User: The target is a DUF3862 domain-containing protein from Aeromonas, possibly just one domain of it, and the binder is a nanobody.

Target sequence: MKQIMIGALVALLLTGCSKLNRDNYDKLKMGMTYAQASEILGKAERCDDALGTTSCVWGGEGKNIKIRFIADKATFFSSEGIN

Starting nanobody: QVQLVESGGGLVQAGGSLRLSCAASGRLSSNVLFGWFRQAPGKEREIVGAINVAYDFLYYADSVRGRVTISRDYAQNTVYLQMNSLKPEDTAVYYCAADDEDDTKLAAFPWGDDYWGQGTQVTVSS

Computed backbone of the complex, before any changes:
């Protein structure tokens, strides 16, 4: 049971990293929804809501894509370590 | 490093107007999301509106829609909040915040503690 949980976590991280590349980042457009971004990048590692804004992060320290949504529309995105 | 400084607050009669400024110092990229926020006495900080200077993205919260305009002076790295038809309920400290494409710091919450101004007080008397 415990090893299954650990294995699932590792597999999720590897899947996220494989979609974090320049080609996919360049497909992102202002105004797209989370669902549309998820079609390109997969499920975000985490999304946090505050102050009328949702910030979603794909990947982690050193290699990530961040998208900020207001009213479910992408208004800002940035990347680290992509390519 | 980028620093934000709000100005333009003050005391105004109900029905009046104020223009707040958020001046950014330091280097900003061409893709910056600016937000205006406010915190009234005894209330949580709330978004007033936002602008992405790379695109014509504008957002206004329902509580201020139709009474405020956000604009940007790209030459002076300044974002404005024009407030009209002010009400006593608009009394608050107003803050600006920014997210810049060149800032890769991961924040646990949107609008982390990077790139916030110190706030400017707006007081609307009846």
């Amino acid at each position: 049971m415990k090893q299954i949980m650990i294995g699932a976590l590792v597999a999720l991280l590897l899947t996220g990293c494989s979609k974090l590349n320049r080609d996919n980042y360049d497909k992102l457009k202002m105004g797209m929804t989370y669902a549309q971004a998820s079609e390109i990048l997969g499920k975000a590692e985490r999304c946090d809501d505050a102050l009328g804004t949702t910030s979603c992060v794909w990947g982690g320290e050193g290699k990530n894509i961040k998208i900020r949504f207001i009213a479910d529309k992408a208004t800002f995105f940035s990347s680290e370590g992509i390519n | 490093q980028v620093q934000l400084v709000e100005s333009g607050g003050g005391l105004v009669q109900a029905g009046g107007s104020l223009r707040l400024s958020c001046a950014a110092s330091g280097r900003l990229s061409s893709n910056v999301l600016f937000g205006w926020f406010r915190q009234a006495p005894g209330k949580e900080r709330e978004i007033v509106g936002a602008i992405n200077v790379a695109y014509d993205f504008l957002y206004y919260a329902d509580s201020v829609r139709g009474r405020v305009t956000i604009s940007r002076d790209y030459a002076q790295n300044t974002v404005y909040l024009q407030m009209n038809s002010l009400k006593p309920e608009d009394t608050a400290v107003y803050y600006c915040a920014a997210d810049d494409e060149d800032d890769t710091k991961l924040a646990a919450f949107p609008w982390g503690d990077d790139y916030w101004g110190q706030g400017t007080q707006v007081t609307v008397s009846s």

Where does the nanobody sit?

Advisor: Mostly on the target's strands, around R68, I70, T75 and F76, and on loops carrying M30 and L51. The binder's CDR1 and CDR2 gather near T75, CDR3 stretches across the strands, and framework residues surround target L51. Numbering is sequential along each chain, without an antibody scheme. Every structure here, and every gain, loss or tie, is a computed estimate rather than a measurement.

User: What does G to S at position 112, in CDR3, do?

Advisor: It is predicted to boost binding. Neither residue holds a steady contact with the target. Elsewhere, binder Y59 picks up target A71 and binder F109 picks up D48, while binder L33 and W111 leave R68. Serine is less flexible than glycine, so it may act by shaping the loop. S112 enters the working design, the best so far, against which each new swap is compared.

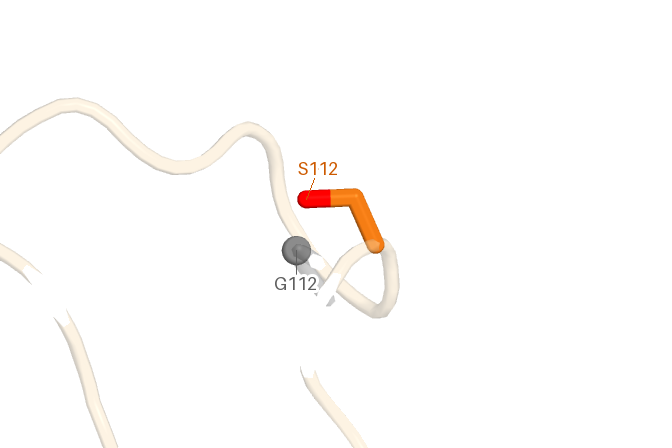
G to S at position 112, with no target residue close enough to draw; close-ups show the old side chain in gray, the new in orange and target residues in blue. In every panel, a dashed line is a polar contact in that particular model; only those that persist from model to model count as bonds in the text.

User: And next door, W to F at position 111?

Advisor: Predicted affinity is lower. The tryptophan rests against target L51 and T53 and hydrogen-bonds to T53, whereas phenylalanine only grazes R68. The smaller ring has no hydrogen-bond donor, which may explain why it loses that hold. W111 stays.

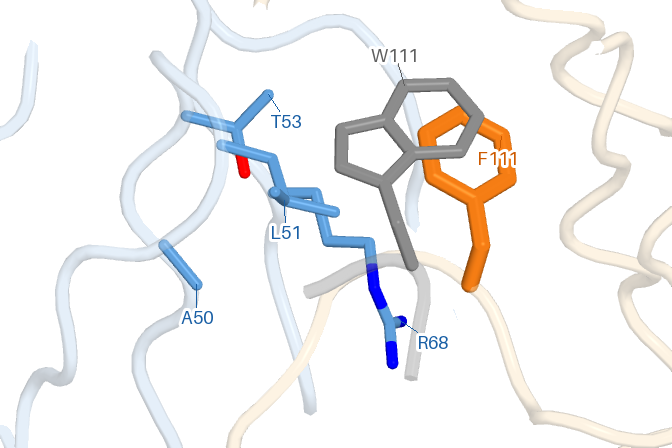
W to F at position 111, with target A50, L51, T53 and R68.

User: How about P to L at position 110, also in CDR3?

Advisor: This is expected to hurt badly. Proline lies along target D48, D49, A50, T53, T54 and S55. Leucine keeps most of that patch, trading D48 for R68, but binder R45, T104 and F109 each lose a contact. Proline's ring restricts the backbone and may be positioning the loop, so the working design keeps it.

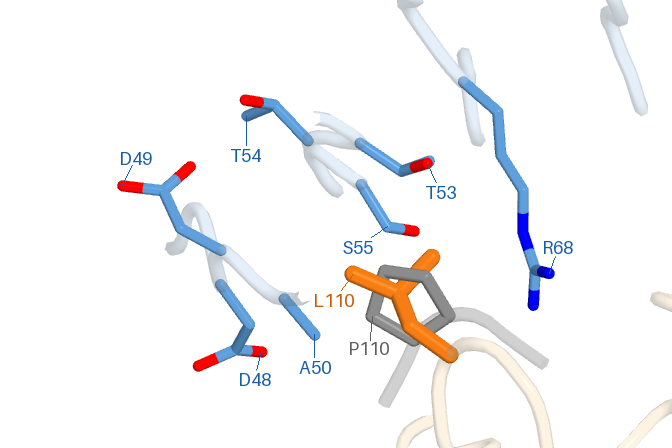
P to L at position 110, with target D48 to A50, T53 to S55 and R68.

User: In CDR1, what comes of L to I at position 33?

Advisor: The swap is predicted to diminish binding and is dropped. Leucine touches target T75, while isoleucine meets R68 and F76 instead, and the salt bridge from binder D114 to R68 disappears. The two are equally hydrophobic, so shape is the likelier cause: isoleucine branches closer to the backbone.

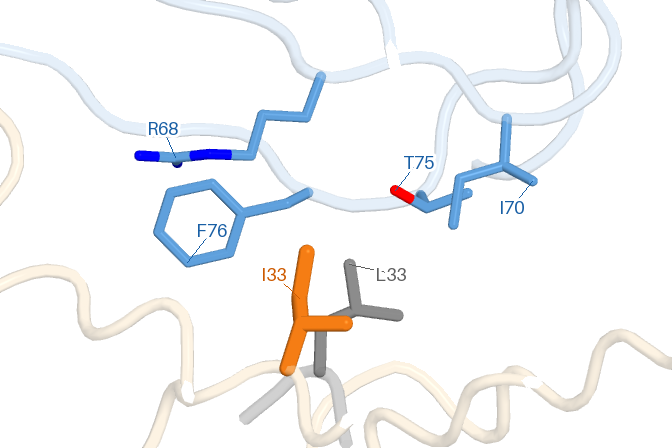
L to I at position 33, with target R68, I70, T75 and F76.

User: What about D to Y at position 100, in CDR3?

Advisor: Predicted affinity falls, so D100 remains. Either residue merely brushes target F76, and the large ring adds no real packing. Meanwhile binder T104 loses target K66, and P110 loses D48 and D49. The loop may be disturbed, though the local contacts don't show how.

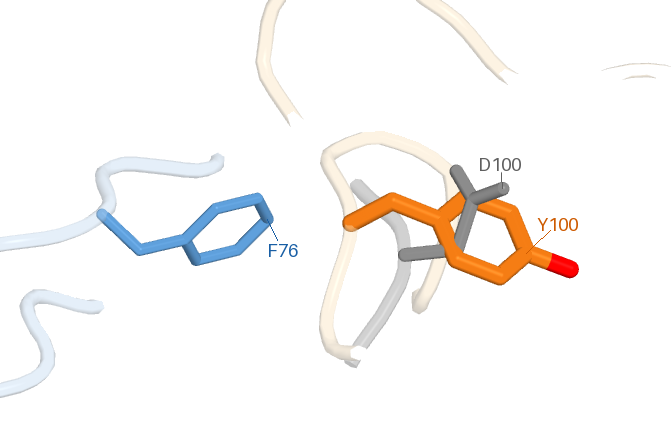
D to Y at position 100, with target F76.

User: The next round has N to V at position 52, in CDR2. How does it fare?

Advisor: It is predicted to diminish binding sharply. Asparagine hydrogen-bonds to the backbone of target T75. Valine can lean on T75, but its side chain cannot form that bond, and binder L33, T104 and L106 also lose contacts. The polar link probably helps anchor the pose, and N52 is retained.

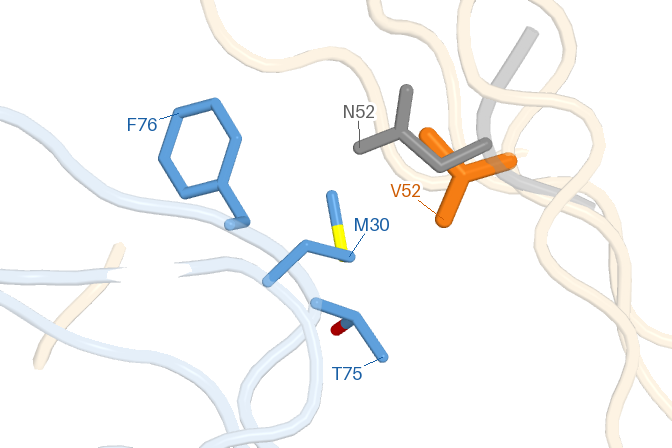
N to V at position 52, with target M30, T75 and F76.

User: And E to Y at position 101, in CDR3?

Advisor: That is expected to hurt. Glutamate sits against target F76, and tyrosine reaches both F76 and R68. However, the binder's D114 salt bridge to R68 goes, as does T104's contact with K66. The added packing apparently fails to repay those losses, so E101 stays.

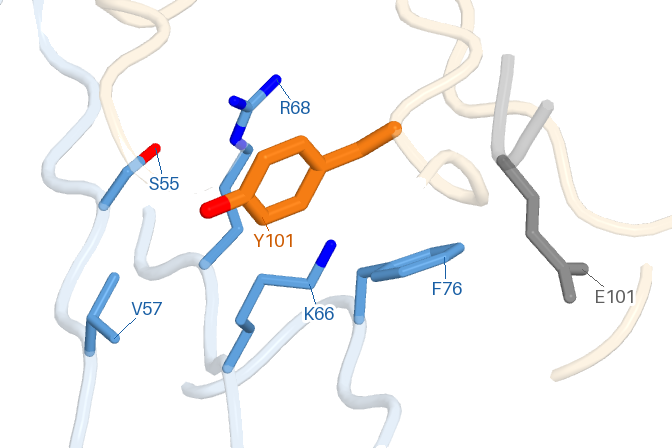
E to Y at position 101, with target K66, R68 and F76 among those drawn and the old binder laid onto the new pose.

User: What does F to Y at position 57, in CDR2, bring?

Advisor: Predicted affinity is higher. Phenylalanine contacts target T75; tyrosine keeps that and extends to M30 and G31, although binder L33 slips off T75. The hydroxyl lengthens the side chain and gives it a polar tip, which plausibly suits the edge of that target loop, though no new hydrogen bond appears. Y57 joins the working design.

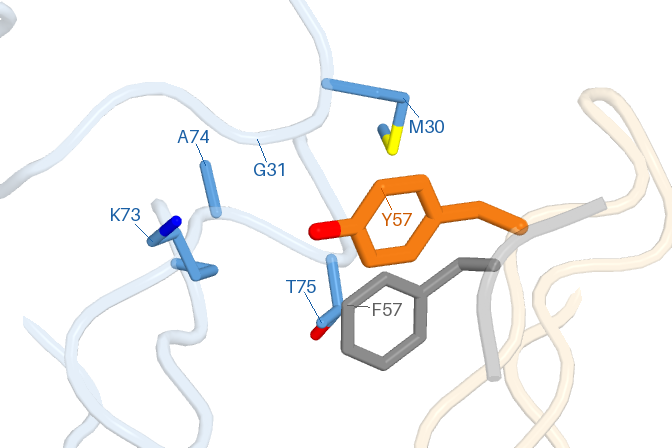
F to Y at position 57, with target M30, G31 and K73 to T75.

User: What if CDR3 takes both L to M at position 106 and A to T at position 108?

Advisor: Predicted affinity is about the same. Leucine covers target V57, G60, E61 and N64, while methionine keeps just V57 and G60. Position 108 stays peripheral, with alanine skimming K66 and threonine skimming R46 and D48. Each swap may be harmless, or they may offset each other. Neither is carried forward.

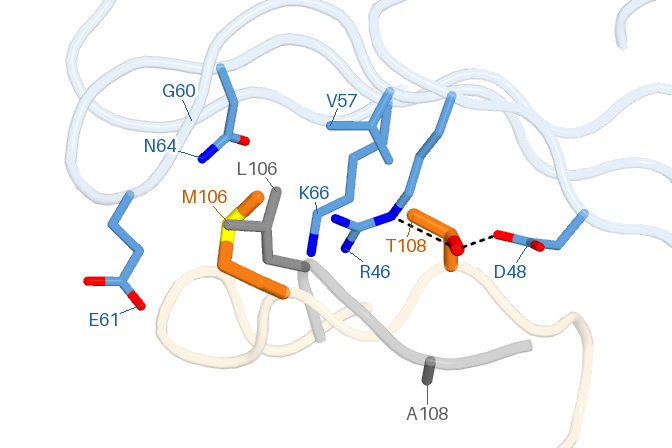
L to M at position 106 and A to T at position 108, with target R46, D48, V57, G60, E61, N64 and K66.

User: How does P to M at position 110 turn out?

Advisor: It is predicted to diminish binding. Of proline's broad patch, methionine retains only target D48. Binder W111 gains A50, but K105 loses its backbone hydrogen bond to K66, and R45 and F109 lose contacts, as they do with leucine. Both replacements suggest that a longer hydrophobic chain cannot stand in for the compact, rigid ring. P110 stays.

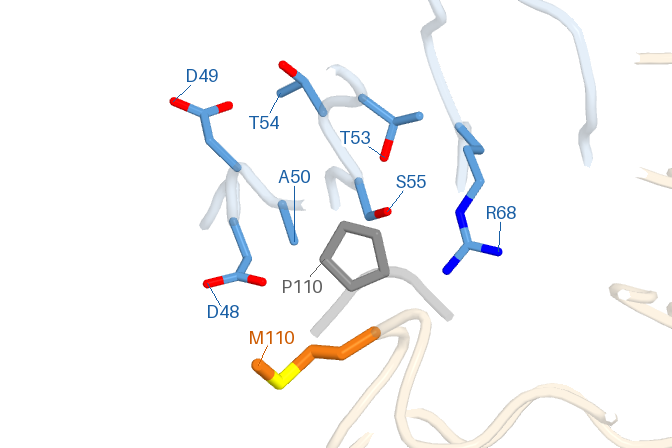
P to M at position 110, with target D48 to A50, T53 to S55 and R68.

User: And D to F at position 113, in CDR3?

Advisor: The swap is expected to help, and the working design takes it. Aspartate has no lasting contact, while phenylalanine settles against target L51 and R68. An aromatic ring suits both a leucine and an arginine's flat, charged end. The interface also rearranges: binder E101 gains hydrogen bonds to Y25 and, through its backbone, S78, and L33 regains T75. Binder N31 releases F76 and F77, and R45 leaves L51. The benefit may therefore extend beyond the ring's own contacts.

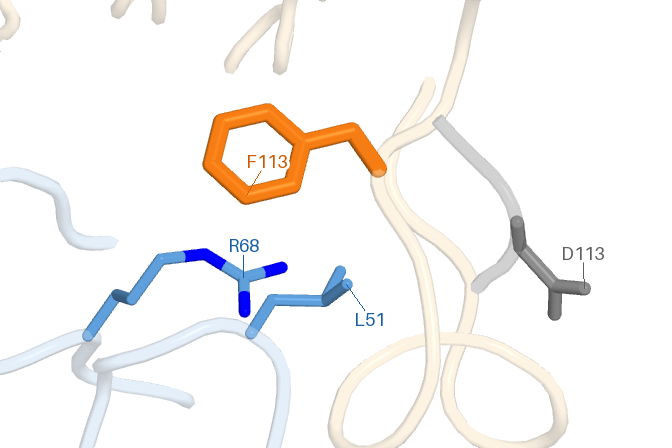
D to F at position 113, with target L51 and R68 and the old binder laid onto the new pose.

User: What happens with N to Y at position 52?

Advisor: Predicted affinity is far lower, and the swap is discarded. Asparagine now touches target M30 as well as bonding to the T75 backbone. The tyrosine variant has no reliable modelled placement, so its contacts can't be read. Together with valine, it suggests that this spot needs a small polar side chain.

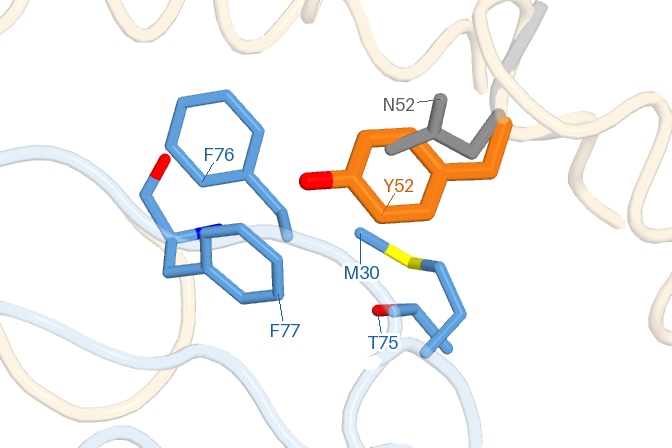
N to Y at position 52, with target M30 and T75 to F77 and the variant laid onto the earlier design's pose.

User: Suppose L to I at position 33 is made on the present working design?

Advisor: Here it is expected to hurt severely. Leucine now lies against both target T75 and F76, and with isoleucine the complex cannot be modelled with confidence. Having lost in both backgrounds, isoleucine seems the less suitable shape, and L33 is kept.

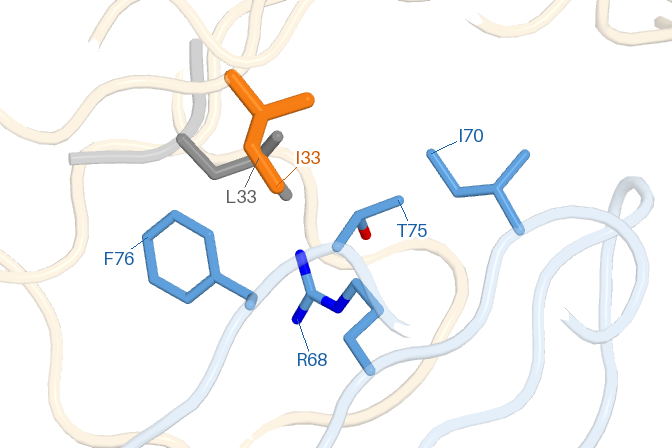
L to I at position 33, with target R68, I70, T75 and F76.

User: What about F to L at position 113?

Advisor: Predicted affinity drops steeply. Leucine gives up the ring's contact with target L51 and hardly reaches R68. Binder E101 loses its bonds to Y25 and S78, while N31 returns to F76 and F77, much as with aspartate at 113. Hydrophobicity alone seems insufficient; the ring's size or flatness probably matters. F113 remains.

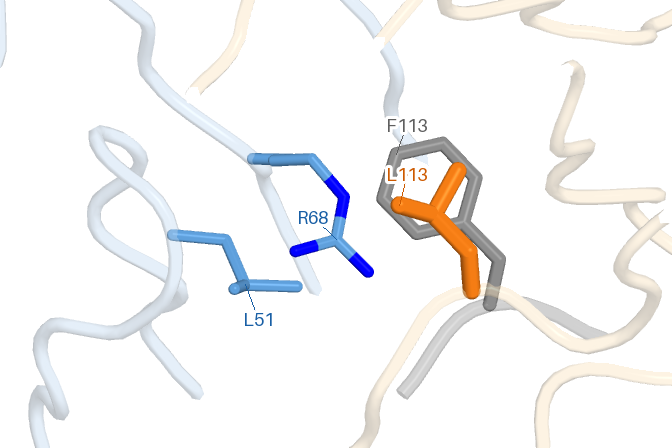
F to L at position 113, with target L51 and R68.

User: How does CDR3 respond to T to V at position 104 together with W to R at position 111?

Advisor: The pair is predicted to boost binding, and both are carried forward. Valine meets the same target K66, F76 and S78 as threonine, with a methyl replacing the hydroxyl. Tryptophan by now touches only D48, having lost the T53 bond it held in the phenylalanine round. Arginine contacts D48 and A50, bringing positive charge near an acidic residue, though no salt bridge is seen. Binder R45 regains L51 as F113 leaves it. Either swap could be responsible for the gain.

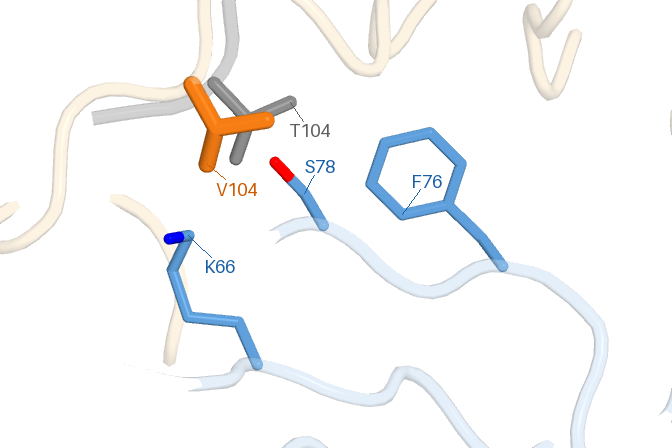
T to V at position 104, with target K66, F76 and S78.

User: And Y to I at position 55, in CDR2?

Advisor: It is predicted to diminish binding greatly, so Y55 stays. Tyrosine rests on target M30. Isoleucine touches M30 and also T75, but binder N52 and Y57 both lose M30, and L33 loses T75. The aromatic ring may organize its neighbors around the methionine in a way isoleucine cannot.

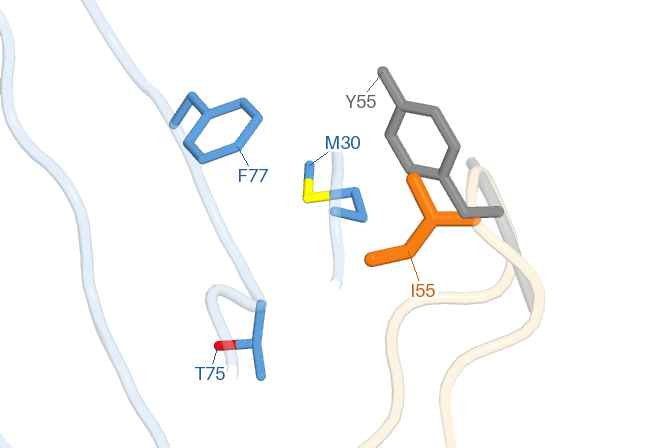
Y to I at position 55, with target M30, T75 and F77.

User: Which design comes out best overall?

Advisor: The one carrying Y57, V104, R111, S112 and F113. Its predicted affinity is far higher than the starting nanobody's, and its interface is modelled with confidence.

Final nanobody: QVQLVESGGGLVQAGGSLRLSCAASGRLSSNVLFGWFRQAPGKEREIVGAINVAYDYLYYADSVRGRVTISRDYAQNTVYLQMNSLKPEDTAVYYCAADDEDDVKLAAFPRSFDYWGQGTQVTVSS

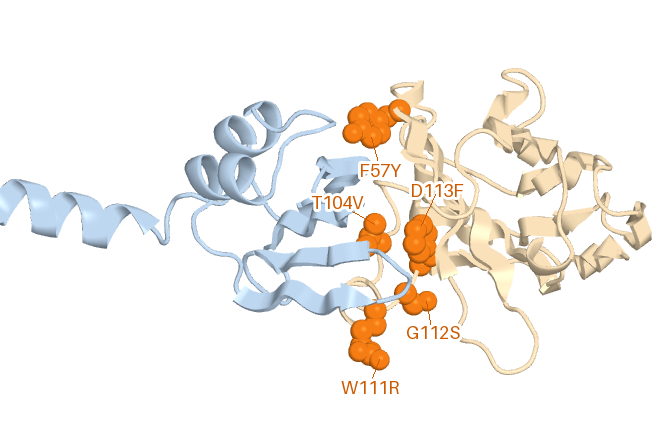
The whole final complex, with the target pale blue, the binder pale orange and side chains that differ from the start as orange spheres.

User: So what does this target want from a binder?

Advisor: Around target M30 and T75, the predictions favor a small polar N52 bonding to the backbone, tyrosines at binder positions 55 and 57, and leucine at 33. At target R68 they favor an aromatic ring at binder 113. In CDR3 they prefer a rigid P110, serine over glycine at 112, and V104 and R111 as a pair.

The final model also relies on binder D99's salt bridge to R68, E101's bonds to Y25 and S78, F109 lying across the strands, and framework F37, R45 and W116 around target L51. Of these, only E101 is tested by a swap.

The predictions disfavor valine or tyrosine at 52, isoleucine at 33 or 55, leucine or methionine at 110, phenylalanine at 111, leucine at 113, and tyrosine at 100 or 101. Above all, they argue against winning a local contact at the expense of those the rest of the binder already makes.